A nanobody against a Burkholderiaceae PF12512 family protein

The surface covered by this nanobody consisted of a pair of helical stretches and their adjoining loops, with hydrophobic side chains bordered by charged ones. The target was a PF12512 family protein from Burkholderiaceae, possibly a single domain of it. Every structure and binding outcome here came from computation rather than measurement. Numbering is sequential along each chain, with no antibody scheme applied.

Target: MPDISIEQLEAAINIWRNRKPSPEGSDQAPALCAEARALADVYGTMIFKRLVTVDTATFNEVQTAAYAAATPERYA

Starting nanobody: QVQLQESGGGLVQPGGSLRLSCAASGRLSLTDSASWFRQAPGKEREFVAVAIWLADKTFYADSVQGRFTVSRDDAKNTVYLQMNSLKPEDTAVYYCAILRVLSSGRFGDYWGQGTQVTVSS

Computed backbone of the complex, before any changes:
């Protein structure tokens, strides 16, 4: 599926945050794991440009792998 | 559902500084994005800044780059806009906004009522 929604991207980021969480209650800013960071870069661009979907064909290798590993097994 | 209240506006001379606050009544999360817009009389509302905390990125309009800084205090559930080296061109009503991704895959926009900033000698 070439297009995903920003909600799907946020969910994938949250999956990685739960797998590799940053320390809670710290004075330091939360640190995202490499997979969450890669997806968050796409997410940040979408928020800035007010985009509601993105074509996964535009993902780099890290983004593609990170999203695939976070998506549900089932699909159309 | 987030209710926002801006404060900290006022009258200031050119070159002065102000810090605007945006207090949220609902809990803000890391995935919420905070932005500031401004609107001068007779003009369209214009982007000032956005902080995208999940991405650890902040963007500024060219006209304010290097003079304005967005920050937040998670314990106080409050977003700030530090405005330095103010110019008469910065005179406007400043609005805080929260952008939240909804379960429908669309954006939820939550806006404050605005705070007036006037830069005049």
């Amino acid at each position: 599926m070439p297009d995903i929604s920003i909600e799907q991207l946020e969910a994938a980021i949250n999956i990685w945050r739960n797998r590799k969480p940053s320390p809670e209650g710290s004075d330091q800013a939360p640190a995202l794991c490499a997979e969450a960071r890669a997806l968050a870069d796409v997410y940040g661009t979408m928020i800035f440009k007010r985009l509601v979907t993105v074509d996964t064909a535009t993902f780099n290798e890290v983004q593609t792998a990170a999203y695939a590993a976070a998506t549900p097994e089932r699909y159309a | 559902q987030v209710q926002l209240q801006e404060s900290g506006g006022g009258l200031v001379q050119p070159g002065g500084s102000l810090r605007l606050s945006c207090a949220a009544s609902g809990r803000l999360s890391l995935t919420d994005s905070a932005s500031w817009f401004r609107q001068a009389p007779g003009k369209e509302r214009e982007f000032v800044a956005v902080a995208i905390w999940l991405a650890d990125k902040t963007f500024y309009a060219d006209s304010v780059q290097g003079r304005f800084t967005v920050s937040r205090d998670d314990a106080k559930n409050t977003v700030y806009l530090q405005m330095n080296s103010l110019k008469p061109e910065d005179t406007a009503v400043y609005y805080c906004a929260i952008l939240r991704v909804l379960s429908s895959g669309r954006f939820g926009d939550y806006w404050g009522q605005g705070t007036q900033v006037t830069v005049s000698s």

In round 1, the predicted effect of A55Y in CDR2 and L99W in CDR3 was weaker binding. Binder A55 had rested on target A40 and hydrogen-bonded through backbone to target R37, while binder L99 lay against target I47 and R50. The larger rings may have crowded these sites, but no reliable pose emerged. The start remained the working design.

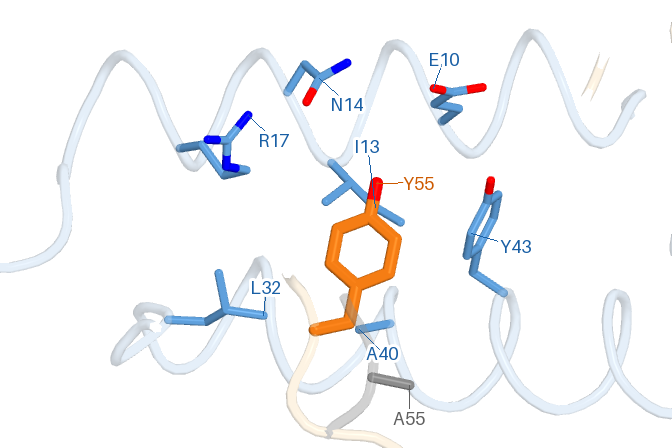
A55Y near target I13, A40 and Y43, with the old side chain gray, the new one orange and target residues blue. These views use one predicted model apiece and draw its polar contacts as dashes; the text counts only contacts that most of the models share.

Given D56Q in CDR2 and L102N in CDR3, the model expected diminished binding in round 2, and both were dropped. The original residues had only grazed target R37 and E7, respectively. With the variant's placement uncertain, such faint contacts left the loss unexplained.

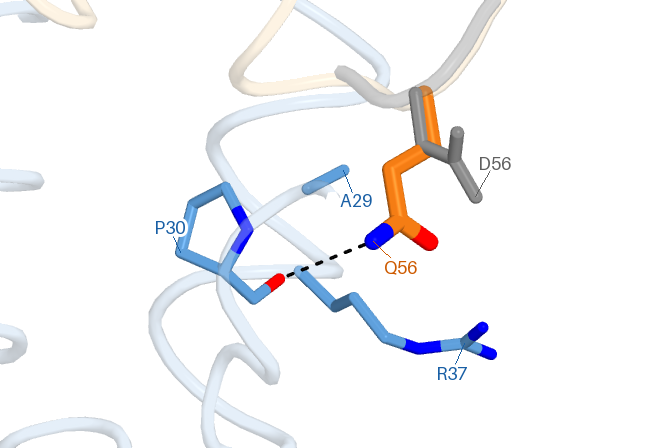
D56Q near target A29, P30 and R37.

Round 3's T31F in CDR1 and S104G in CDR3 produced tighter predicted binding. Binder F31 gave up threonine's hydrogen bond to target E10 but spread across target E10, I13, N14 and Y43, keeping the backbone bond to Y43. Binder G104 made a backbone hydrogen bond to target E7, which serine had merely brushed. Either broader coverage or the new bond could have helped, and both swaps entered the working design.

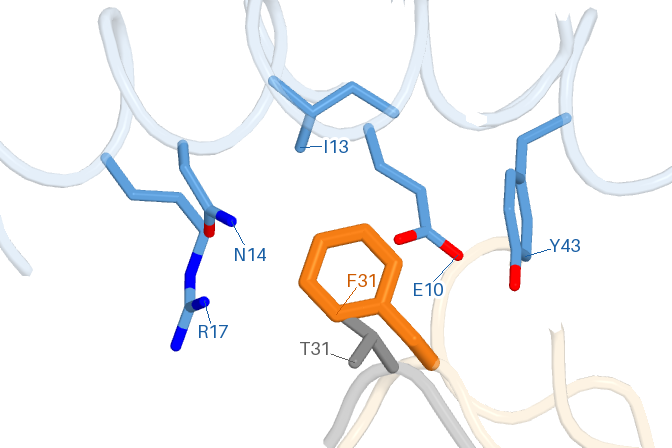
T31F among target E10, I13, N14 and Y43.

With V50R in CDR2 and F107V in CDR3, round 4 offered the target a looser predicted partner. Binder position 50 traded hydrophobic contact with target F48 for a positive charge near the target's own R50. Binder F107 had nestled among target I6, R50, L51 and V52, whereas valine scarcely reached target V52. Repulsion and lost packing were both plausible causes, and neither swap was kept.

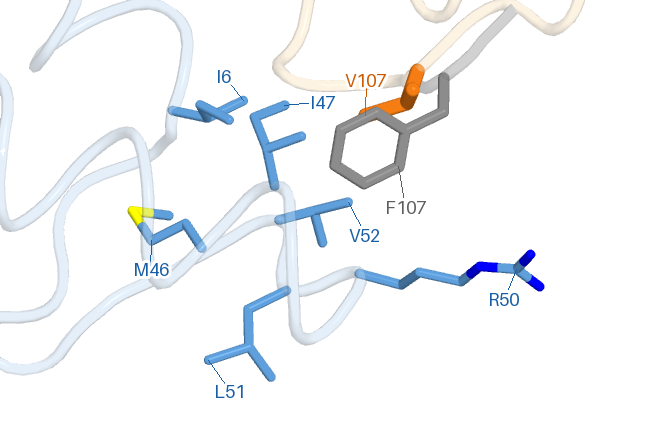
F107V beside target I6, R50, L51 and V52.

In round 5, the predicted effect of I52T in CDR2 and F107E in CDR3 was much weaker binding, and both were discarded. Binder I52 had lain against target G44, I47 and F48. Each swap put a polar group on a largely hydrophobic patch, probably at a cost in shed water, though the model settled on no pose.

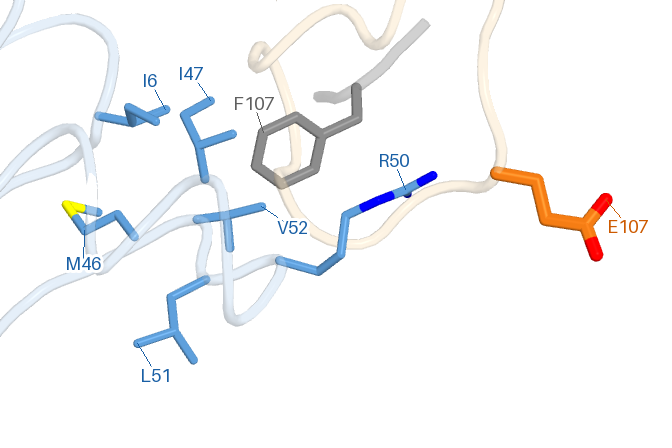
F107E laid onto the earlier design's pose, near target I6, I47, L51 and V52.

Given S103Y and F107E, both in CDR3, round 6 brought greatly diminished predicted binding and no trustworthy pose. Binder S103 had only skimmed target E7. The repeated loss cast suspicion on replacing the binder's F107 ring with a charge, although that swap was never tested alone. The working design stood.

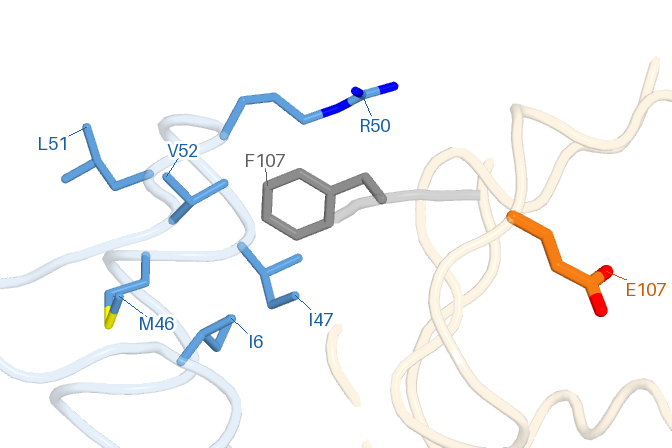
F107E overlaid on the earlier design's pose, with target I6, R50, L51 and V52.

Round 7's F31I in CDR1 and G104N in CDR3 produced far looser modelled binding and were set aside. They replaced the ring spanning target E10, I13, N14 and Y43 and the glycine bonded to target E7. Reduced coverage or a less pliable loop might have been responsible, but no dependable structure showed which.

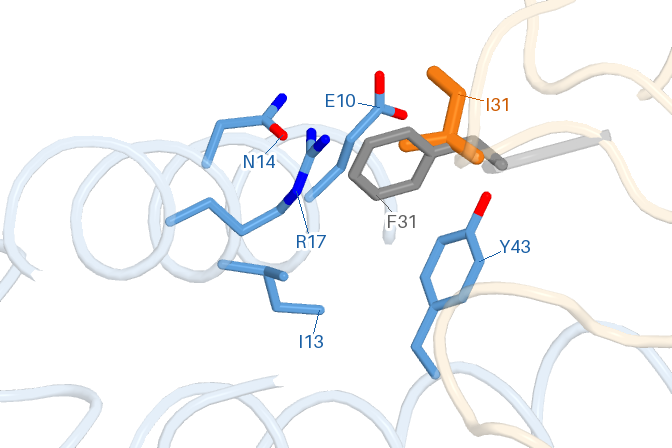
F31I near target E10, I13, N14 and Y43.

With S33V in CDR1 and I52L in CDR2, round 8 made the nanobody a looser predicted partner. Binder V33 gained firmer contact with target I47, but binder L52 kept only target G44, losing I47 and F48. Binder F107 also left target I6. New polar contacts with target D41 and E7 apparently did not compensate, and the pair was dropped.

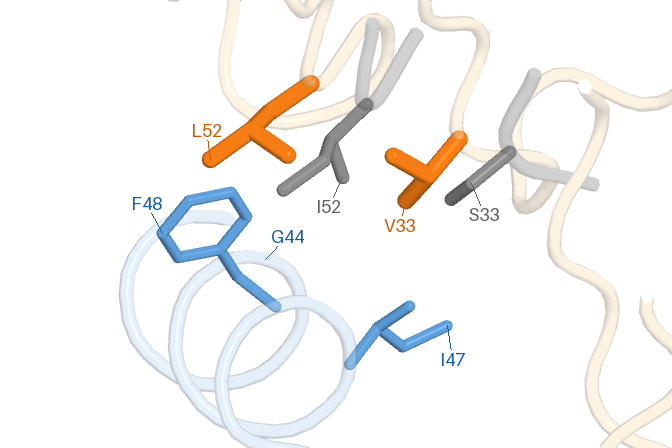
I52L and S33V facing target G44, I47 and F48.

In round 9, the predicted effect of I52V alone in CDR2 was stronger binding, and it joined the working design. The valine sat against target Y43, G44 and I47, exchanging F48 for Y43. Binder F47 reached target F48, binder F59 reached target G44, and binder K57 formed a salt bridge with target D41. Trimming a methyl group while keeping the branch near the backbone perhaps let the surfaces settle closer.

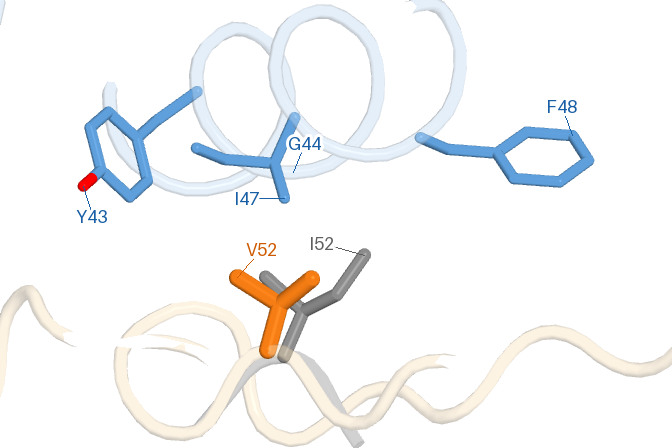
I52V against target Y43, G44, I47 and F48.

Given V52Y in CDR2 and G105N in CDR3, the model expected sharply diminished binding in round 10, so neither stayed. Tyrosine may have been too large for the valine's seat over target G44, while binder G105 had lightly touched target I6, E7 and V52. No credible pose was available to separate the effects.

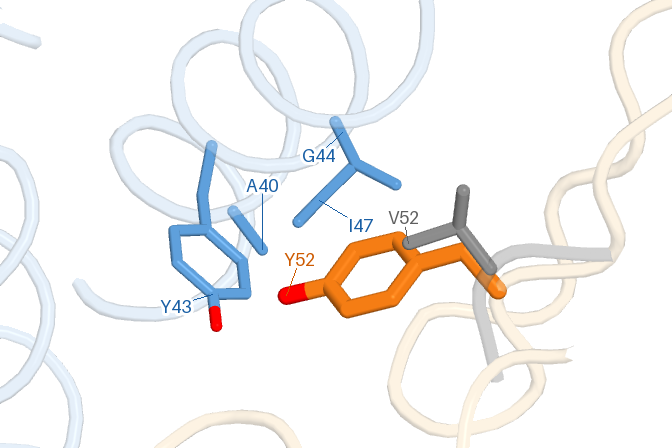
V52Y near target A40, Y43, G44 and I47.

Round 11's F59T in CDR2 produced looser predicted binding and was not retained. Threonine still met target F48 but no longer reached target G44, and the salt bridge from binder K57 to target D41 disappeared. A ring seemed to cover this patch better than a short polar side chain.

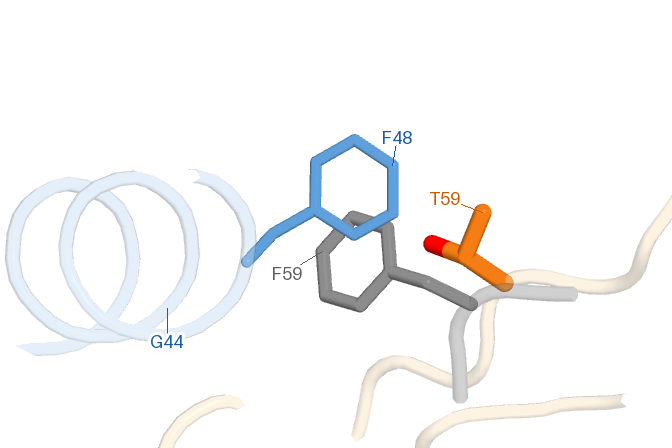
F59T beside target G44 and F48.

With L99G in CDR3, round 12 gave the target a far looser predicted partner, and leucine stayed. Glycine removed the side chain lying against target I47 and R50, and the model could no longer place the binder with confidence. Lost packing, perhaps with added loop flexibility, was the likely cause.

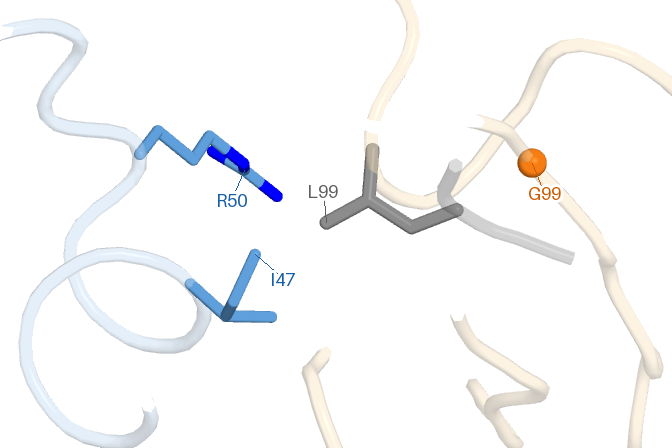
L99G near target I47 and R50.

In round 13, the predicted effect of A55F in CDR2 and D109E in CDR3 was much weaker binding, and both were rejected. Binder A55 had sat just within reach of target A40 and G44, and binder D109 had formed a salt bridge with target R50. The ring might have crowded the helix, or the longer acid misaligned the bridge, but the pose was unresolved.

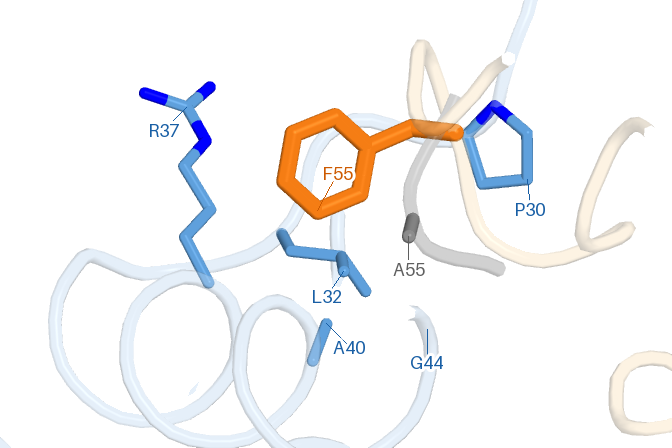
A55F near target R37, A40 and G44.

Given S33M in CDR1 and S103H in CDR3, the model expected improved binding in round 14, and both were carried forward. Binder M33 lay across target I47 and F48, where serine had only brushed I47. Binder H103, like its predecessor, hardly met target E7. The flexible hydrophobic methionine was the likelier contributor, though it was not tested alone. The gain came despite binder K57 losing its bridge to target D41.

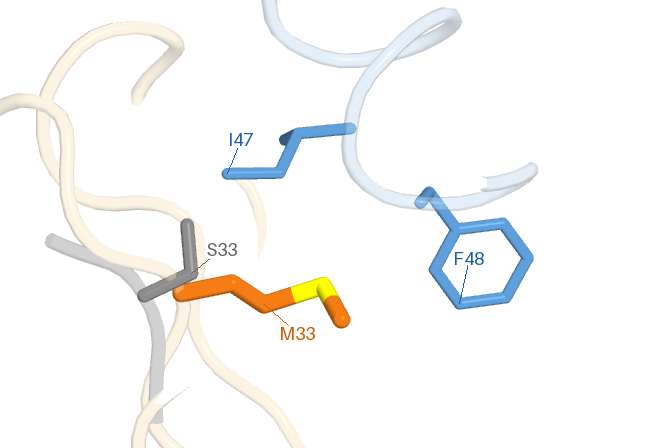
S33M beside target I47 and F48.

Round 15's W53H and L54I, both in CDR2, produced tighter predicted binding and entered the working design. Binder position 53 stayed marginal to target P30. Binder I54 kept target I13, A40 and Y43 but lost L32 and the backbone bond to R37. Binder L30 gained contact with target R17, while binder F31 lost its backbone bond to target Y43. These mixed changes did not explain the improvement.

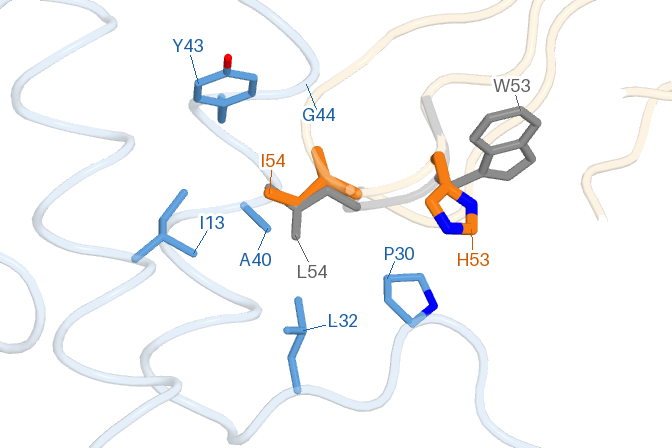
L54I and W53H near target I13, P30, A40 and Y43.

With F59Y in CDR2, round 16 left the nanobody an essentially unchanged partner in the prediction. Either ring rested on target F48, so the hydroxyl appeared to add little, and phenylalanine was kept.

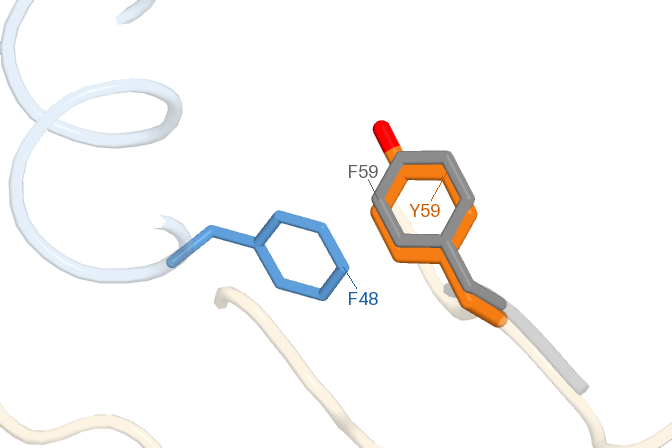
F59Y beside target F48.

The best design overall came from round 15 and carried T31F, S33M, I52V, W53H, L54I, S103H and S104G. Its predicted binding was far stronger than the start's, with a confidently modelled interface.

Final nanobody: QVQLQESGGGLVQPGGSLRLSCAASGRLSLFDMASWFRQAPGKEREFVAVAVHIADKTFYADSVQGRFTVSRDDAKNTVYLQMNSLKPEDTAVYYCAILRVLHGGRFGDYWGQGTQVTVSS

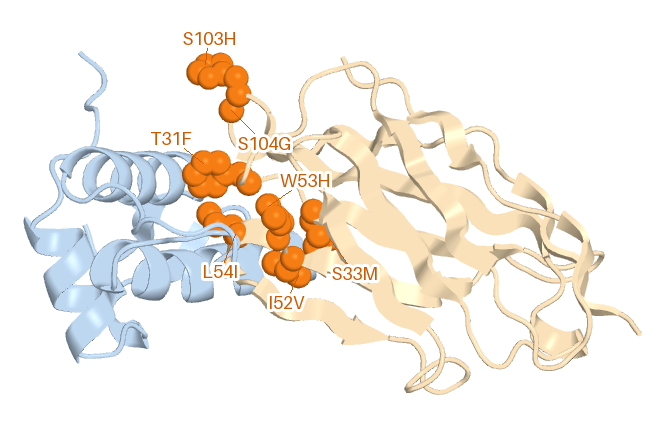
The whole final complex, with the target pale blue, the binder pale orange and side chains that differ from the start as orange spheres.

The predictions favored hydrophobic cover of target I47 and F48, supplied by binder M33, V50, L99 and an aromatic ring at 59, with a compact valine at 52 over target G44. They favored binder F31 and I54 around target I13 and Y43, and binder F107 among target I6, I47, R50, L51 and V52. The preferred design's polar contacts ran from binder G104 and G105 through backbone to target E7, and from binder D109 to target R50.

The clearest changes to avoid, each tested alone, were glycine at binder position 99 and threonine at 59. On the less certain evidence of paired swaps, the predictions also disfavored large rings at binder positions 52 and 55, a small or charged residue at 107, asparagine at 104 or 105, and positive charge near target R50.